The target is bacterial pyruvate formate-lyase-activating enzyme.

Target sequence: MKGRIHSFQSLGAVDGPGVRYVVFLQGCTLRCAYCHNPDTWNFDGTEYTVDEVLEKILRYKPYFWENGGVTVSGGEPLLQWEFVSELFRRLHNEGIHTALDTTGIGDPEGARSVLLQTDLVLCDLKFSVAEDYLRYCRGNMDTVLRFLKQTEKLRVPLWIRHVVVPNLTDGRDHILKIAELASGFSNLERLELLPFRKLCRSKYEAMGLPFPFSDYDECTDARIRELYQMIENRFPKMAGYFHFEKKAL

Starting minibinder sequence: MSERYREVQRRFIERLRENIPDYYDLRSQGGIPPEDFPFDAEEYHKLEREFQRALDEVLEELRRRR

Computed backbone of the complex, before any changes:
């Protein structure tokens, strides 16, 4: 069983809980306007067997401890669900926690196969209405919502993330709709509002591509705090799902 | 054993947040591989090596006690 892989991060701390080995898969069908990894869109990459990837990961197992593990991310892992499902099964045989970082776009039966081997899902809810999903991601919002429902039915812990773009996705009605949608999944454990940043601009330049959201401002931490407060004021029980960022700034 | 491990891991995460302010902003799209960092990747690798050395010392201590 082979997968197409973009790269690895041996000891990451931003792709799930604890310290994790991160596998960035190659290939994605979405074209999100704020994508930070446009070099994962094509289907090139390097082929690895499950055994080869597992061998790399096992060298780092002692560093995961109680709350770390492996996160599979990249482009869209569900496009390679057979590889991910087998890798996760093998990781479970080693007692290693598995996290799936996905857009939710993929074959429903393939997604189910992966989810049966998944301890945590990280999934973005990118926009609050289907028109914006189509416009800004070339994605189908109903497909994402059906995937999130699958995670609920299988009782897989869920972290929902939302990237906040000033003057596009930071309006009151939009943010409250995001919170309302997220609250509809009983397996929700975390709702994270993430500030839009332009850290990827040099990558777009190197690829000779325009960055679609170059004219939007970056989001401030202060704005994120305001939006969390807005959600809490309208939906007080949602505060239990917030993960307030702990930057040393 | 577990307390020492948790403290070393916690300290690594704290040092990443303290020394690489934009590090957590990488989460906007599921992270960015280290080779693609828009900031000094050498500081990240320095902290990674410190973390590995600290945990290796804990593992060596545990091996001696068995």
């Amino acid at each position: 069983m082979k997968g197409r892989i973009h790269s690895f991060q041996s000891l990451g701390a931003v792709d799930g809980p604890g310290v994790r080995y991160v596998v960035f898969l190659q290939g994605c069908t979405l074209r999100c306007a704020y994508c930070h990894n446009p070099d994962t869109w094509n289907f090139d990459g390097t082929e690895y067997t499950v055994d080869e990837v597992l061998e790399k990961i096992l060298r780092y197992k002692p560093y995961f401890w109680e709350n770390g593990g492996v996160t599979v991310s990249g482009g869209e892992p569900l496009l390679q669900w057979e590889f991910v499902s087998e890798l996760f099964r093998r990781l479970h045989n080693e007692g290693i926690h598995t996290a799936l970082d996905t857009t939710g776009i993929g074959d429903p039966e393939g997604a189910r196969s992966v989810l049966l081997q998944t301890d945590l899902v990280l999934c973005d809810l990118k926009f609050s209405v289907a028109e914006d999903y189509l416009r800004y991601c070339r994605g189908n919002m109903d497909t994402v919502l059906r995937f999130l429902k699958q995670t609920e039915k299988l009782r897989v812990p869920l972290w929902i993330r939302h990237v906040v773009v000033p003057n596009l996705t930071d309006g009151r009605d939009h943010i409250l709709k995001i919170a309302e949608l997220a609250s509809g999944f009983s397996n929700l454990e975390r709702l994270e509002l993430l500030p839009f940043r332009k850290l990827c601009r040099s990558k777009y330049e190197a690829m000779g591509l325009p960055f679609p959201f170059s004219d939007y401002d970056e989001c401030t931490d202060a704005r994120i705090r305001e939006l969390y407060q807005m959600i809490e004021n309208r939906f007080p029980k949602m505060a239990g799902y917030f993960h307030f960022e702990k930057k040393a700034l | 054993m577990s307390e020492r491990y948790r403290e070393v891991q916690r300290r690594f995460i704290e040092r990443l947040r303290e020394n690489i302010p934009d590090y957590y902003d990488l989460r906007s799209q599921g992270g960015i591989p280290p080779e693609d960092f828009p900031f000094d990747a050498e500081e990240y690798h320095k902290l990674e090596r410190e973390f590995q050395r600290a945990l290796d010392e804990v593992l060596e201590e545990l091996r001696r006690r068995r």

All structures and outcomes described here come from computation, not from experiment.

The first candidate combines Gln9→Glu, Asp25→Tyr and Phe37→Asn. In the starting binder, Gln9 of helix 1 rests against target Val19 and hydrogen-bonds to Asn67, Asp25 of helix 2 forms a salt bridge with target Arg197, and the loop residue Phe37 grazes the target's own Gln9. Predicted affinity is compromised, and the starting design remains the running best. The variant cannot be placed reliably on the target, so its contacts are unknown. Removing the acid beside target Arg197 may contribute, but the mutations cannot be judged separately.

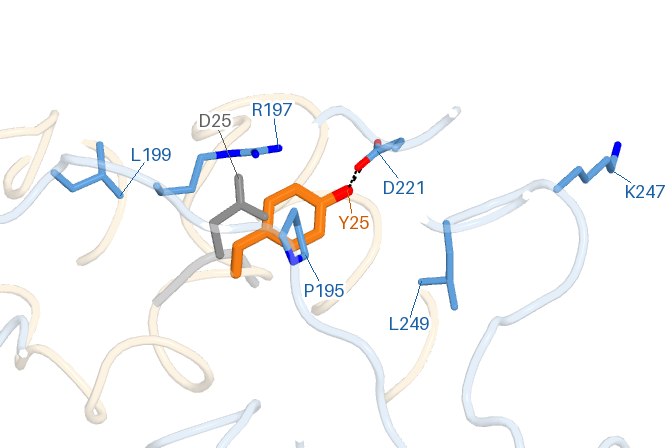
Asp25→Tyr near target Pro195, Arg197, Leu199 and Lys247, with the old side chain in gray, the new one in orange and target residues in blue. These views use one predicted model apiece and draw its polar contacts as dashes; the discussion ignores those that don't recur across predictions.

The second candidate carries Gln52→Met in helix 3, where the glutamine lies against target Leu11 and Tyr63. One would expect this variant to bind more tightly than the running best, and the mutation is carried forward. Met52 keeps both neighbours and also reaches target Tyr60. Binder Asp56 now packs against target Tyr63, while binder Met1 leaves target Trp65. A flexible, nonpolar side chain probably suits this leucine and tyrosine surface better than an amide, which is costly to withdraw from water.

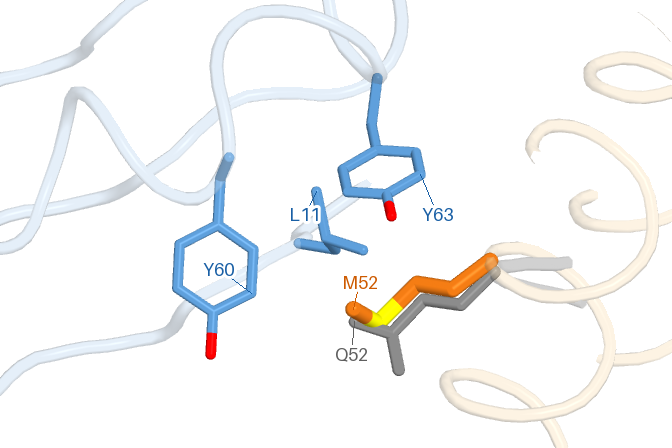
Gln52→Met with target Leu11, Tyr60 and Tyr63.

Next, Asp25→Glu lengthens the helix 2 acid, which in the running best pairs with target Arg197 and Lys247. Following this mutation, the binder is predicted to bind about as strongly as before, and the aspartate stays. Glu25 makes the same salt bridges, which suggests that either acid can reach these flexible basic side chains.

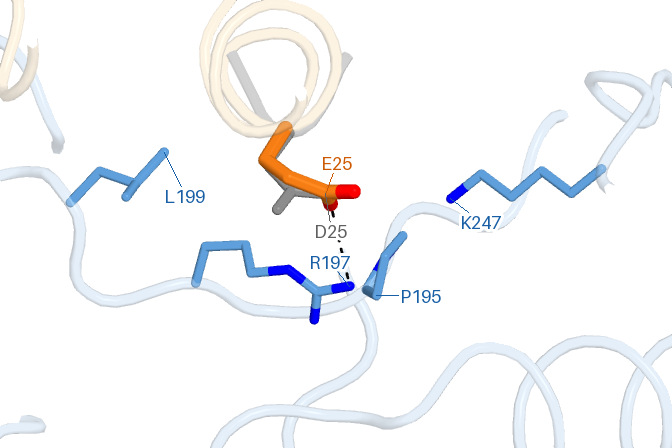
Asp25→Glu with target Pro195, Arg197, Leu199 and Lys247.

The fourth candidate brings together Gln9→Met, Asp36→Lys and Tyr44→Asn. Binder Gln9 contacts target Val19 and Asn67, and the loop residue Asp36 pairs with target Lys203 while lying near the like charge of target Asp39. Tyr44, in helix 3, hydrogen-bonds to target Gln9 and the backbone of Leu11. Modelled affinity is severely compromised, and none of the mutations is kept. No dependable binding pose emerges. Methionine cannot replace the amide's hydrogen bond, lysine may repel target Lys203, and asparagine lacks tyrosine's reach, so any of them could be responsible.

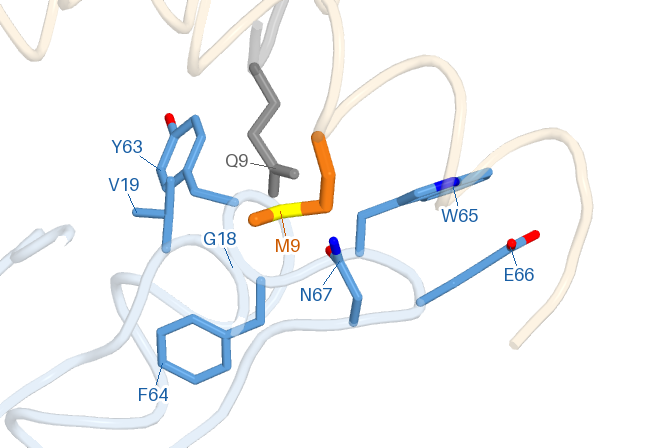
Gln9→Met, laid onto the earlier design's pose, near target Val19, Phe64 and Asn67.

The fifth candidate has Leu26→Pro and Arg27→Met in helix 2, with Phe51→Thr in helix 3. Leu26 only brushes target Val14 and Leu199, Arg27 lies on target Val14 and pairs with Glu192, and Phe51 covers target Leu11 and Val19. This variant would be expected to bind far more weakly than the running best, which is retained. Its position on the target is too uncertain to assign contacts. Plausible causes include distortion of the helix by proline, loss of the salt bridge and a smaller hydrophobic surface.

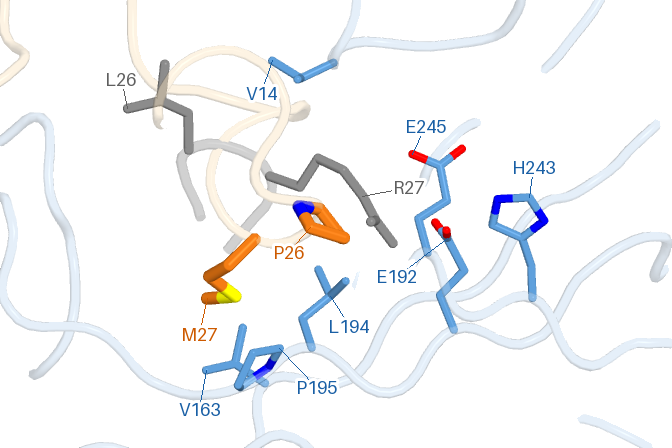
Arg27→Met and Leu26→Pro, laid onto the earlier design's pose, near target Val14, Glu192, Leu194 and Pro195.

Leu16→Phe enlarges a helix 1 residue that makes only marginal contact with target Ala13. With this mutation, the binder is predicted to bind more weakly, so leucine is kept. Phe16 finds no lasting partner on the target. Binder Phe12 and Asp25 gain contacts, but binder Tyr23 loses its packing and hydrogen bond with target Ala13, and binder Ser28 loses its hydrogen bond to the backbone of target Pro195. The ring may unsettle neighbouring interactions while adding none of its own.

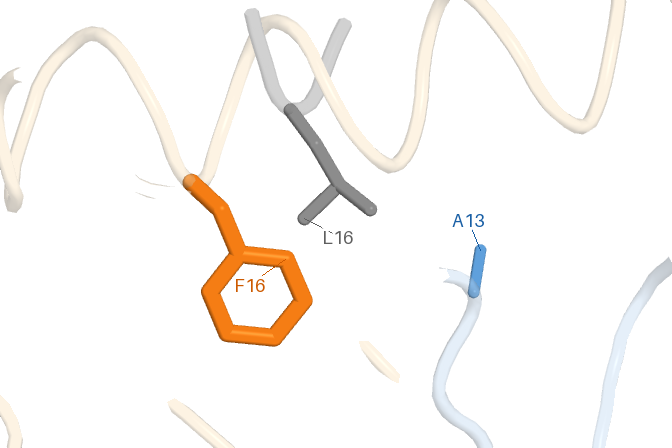
Leu16→Phe beside target Ala13.

The seventh candidate carries Leu59→Arg, toward the end of helix 3, where leucine scarcely reaches target Pro62. Predicted affinity is improved, and this becomes the running best. Arg59 lies against target Pro62 and Trp65 and hydrogen-bonds to the proline's backbone, apparently making use of both its long stem and its polar tip. The pose also shifts: binder Tyr23 trades target Ala13 for a hydrogen bond to target Gln9, binder Leu26 settles on target Leu199, and binder Arg27 pairs with target Asp15. Part of the benefit may therefore arise far from the mutation.

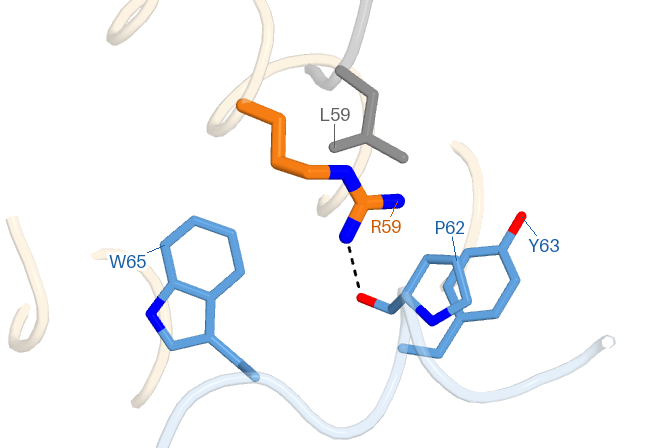
Leu59→Arg with target Pro62, Tyr63 and Trp65.

Arg27→Lys changes the helix 2 residue that now pairs with target Asp15 and leans on target Phe24. One would expect the variant to bind more weakly than the running best, and arginine stays. Lys27 preserves the salt bridge and adds a hydrogen bond to target Gln9, but no longer packs against Phe24. Binder Tyr5 also loses its hydrogen bonds to the target backbone at Tyr63 and Phe64. Charge alone seems insufficient here, perhaps because arginine's flat guanidinium group fits better against an aromatic ring.

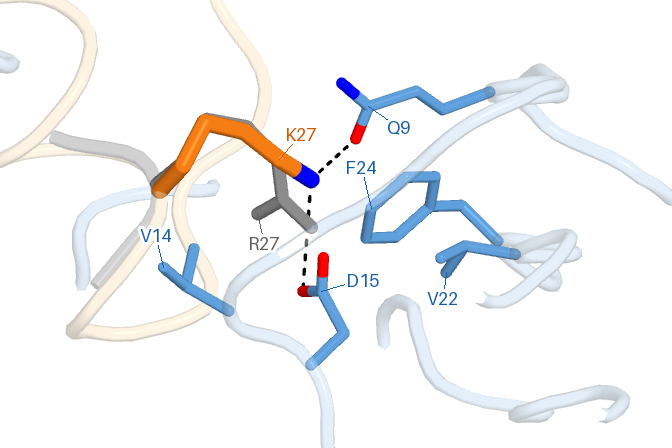
Arg27→Lys with target Gln9, Val14, Asp15 and Phe24.

The ninth candidate joins Arg27→Lys to Gln29→Asn and Asp56→Asn. Arg27 contacts target Asp15 and Phe24, its helix 2 neighbour Gln29 rests on target His36 and hydrogen-bonds to the Pro195 backbone, and Asp56 of helix 3 skims target Tyr63. After these mutations, the binder is predicted to bind much more weakly, and all are discarded. Lys27 again keeps the salt bridge without the aromatic contact, and binder Ser28 loses its packing against target Val14. Both asparagines retain their predecessors' partners, so the contacts do not explain the size of the decline.

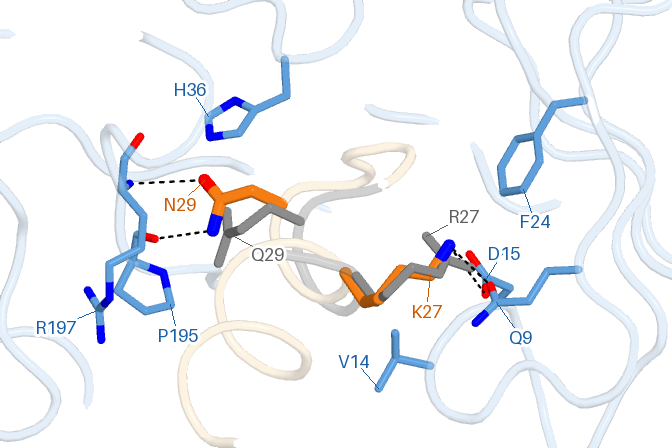
Gln29→Asn and Arg27→Lys with target Asp15, Phe24, His36 and Pro195.

Phe51→Leu replaces the helix 3 ring that spans target Leu11 and Val19. Computed affinity is compromised, and phenylalanine is retained. Leu51 reaches only Val19, and the pose shifts, returning binder Tyr23 to target Ala13 and separating binder Arg27 from target Asp15. A large side chain seems necessary to cover this hydrophobic patch, a reading also consistent with the earlier candidate containing Phe51→Thr.

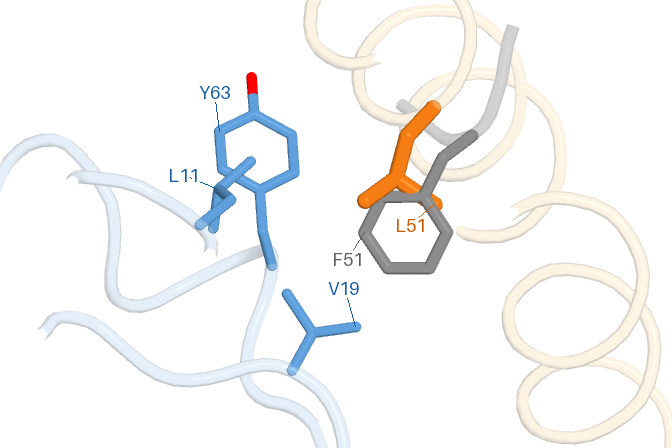
Phe51→Leu with target Leu11, Val19 and Tyr63.

The eleventh candidate combines Ile20→Leu, Asp25→Glu and Val58→Ile. Neither Ile20, in a loop, nor Val58, in helix 3, touches the target consistently, whereas Asp25 pairs with target Arg197. This variant would be expected to bind more tightly than the running best, and all three mutations are carried forward. Glu25 lies along target Arg197 and Leu199 and forms salt bridges with Arg197 and Lys246, while Leu20 and Ile58 still lack steady target contacts. Elsewhere, binder Arg6 pairs with target Glu66 and binder Phe51 reaches target Tyr63, although binder Tyr5 loses its hydrogen bonds to the target backbone. Glutamate's reach may help in this pose, but it was neutral alone in an earlier design, and the other mutations could act indirectly.

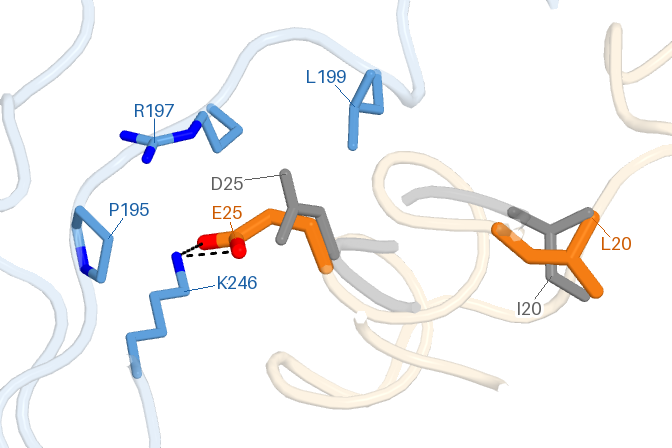
Asp25→Glu and Ile20→Leu, shown with target Pro195, Arg197, Leu199 and Lys246.

Arg17→Glu reverses the charge of a helix 1 residue that forms a salt bridge with target Glu245. Following this mutation, the binder is predicted to bind more weakly, and the running best is unchanged. Glu17 pairs with target Lys247 instead, and binder Gln29 loses its hydrogen bond to the backbone of target Pro195. The new salt bridge and the contacts gained elsewhere apparently do not make up for those lost.

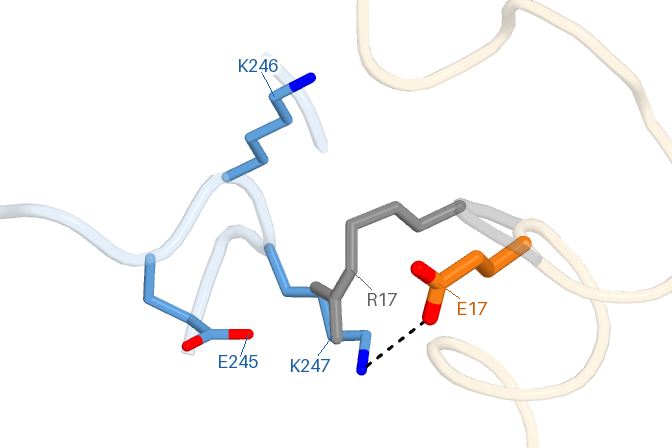
Arg17→Glu with target Glu245, Lys246 and Lys247.

The thirteenth candidate contains Asp22→Glu, Tyr44→Lys and Leu55→Val. Asp22 of helix 2 lightly touches target Leu199, while in helix 3 Tyr44 hydrogen-bonds to target Gln9 and Leu55 sits against target Tyr63. Predicted affinity is greatly compromised, and the candidate is set aside. Glu22 has no stable target partner, and Lys44 and Val55 merely graze target Ser10 and Trp65, respectively. Binder Phe51 also loses contact with target Leu11. A loosened helix 3 is a likely cause, although no single mutation can be blamed.

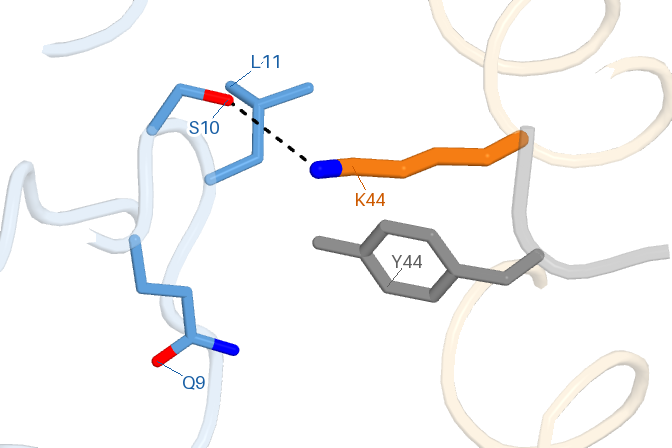
Tyr44→Lys with target Gln9, Ser10 and Leu11.

Gln29→Asp alters a helix 2 residue that now packs against target His36 and Leu194 and hydrogen-bonds to His36 and the Pro195 backbone. One would expect this variant to bind far more weakly than the running best, so glutamine stays. Asp29 still contacts target His36, but loses Leu194 and Pro195 and brings its charge close to target Asp124. The pose shifts, and binder Arg27 parts from target Asp15 and Phe24. Shorter reach and charge repulsion probably both contribute.

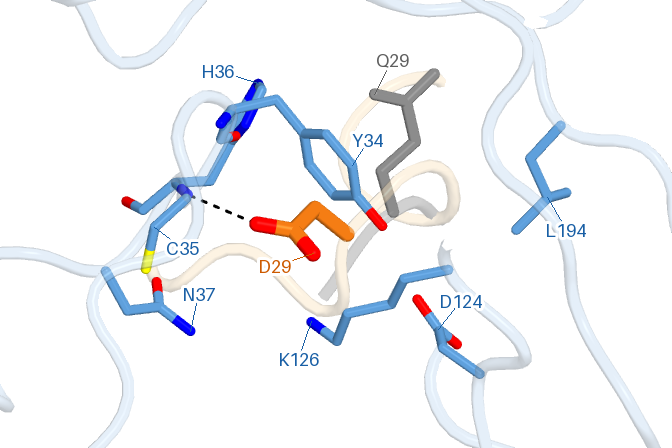
Gln29→Asp with target His36, Asp124, Lys126 and Leu194.

Arg17→Met puts an uncharged side chain at the helix 1 position that pairs with target Glu245. With this mutation, the binder is predicted to bind much more weakly, and arginine is kept. Met17 makes no persistent target contact. In the shifted pose, binder Tyr23 gains contacts with target Ala13 and Val14, but binder Glu25 and Leu26 leave target Leu199 and binder Arg27 loses target Asp15. A salt bridge from position 17 may help orient the binder, which would explain why glutamate, having found another partner, is less damaging than methionine.

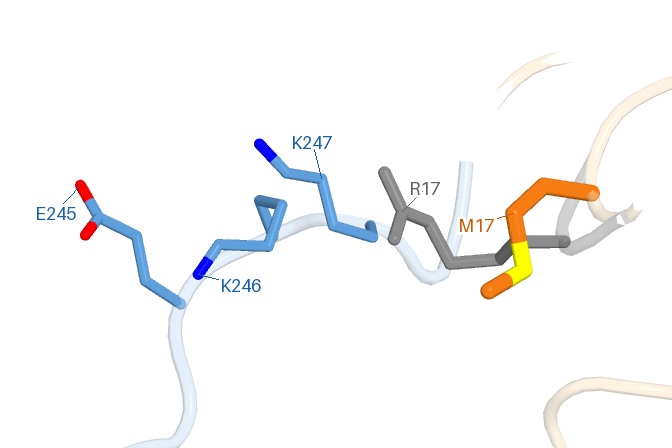
Arg17→Met with target Glu245, Lys246 and Lys247.

The best design overall is the eleventh candidate, which carries Ile20→Leu, Asp25→Glu, Gln52→Met, Val58→Ile and Leu59→Arg. It is predicted to bind far better than the starting design, and its interface is modelled with confidence.

Final sequence: MSERYREVQRRFIERLRENLPDYYELRSQGGIPPEDFPFDAEEYHKLEREFMRALDEIREELRRRR

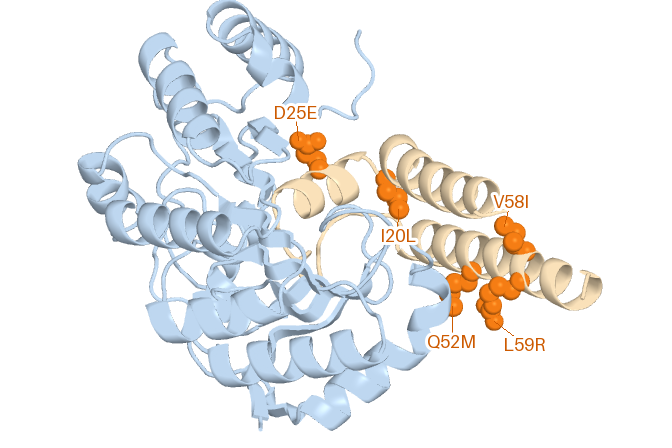
The whole final complex, with the target in pale blue, the binder in pale orange and the side chains that differ from the start as orange spheres.

Against this target, the predictions favor a helix 3 that covers target Leu11, Val19 and Tyr63 with large nonpolar side chains: phenylalanine at binder position 51, methionine at 52 and, less certainly, leucine at 55. Arginine at binder position 59 extends this face to target Pro62. They also favor well-matched polar residues, namely binder Arg17 facing target Glu245, binder Arg27 engaging target Asp15 and Phe24, an acid at binder position 25 beside target Arg197, and a neutral binder Gln29 reaching target His36 and the Pro195 backbone. The hydrogen bonds of binder Gln9 and Tyr44 appear worth preserving, although these residues change only in combination with others. The predictions disfavor shrinking binder position 51, enlarging 16 to phenylalanine, substituting lysine at 27, placing aspartate at 29 near target Asp124, and removing or reversing the positive charge at 17.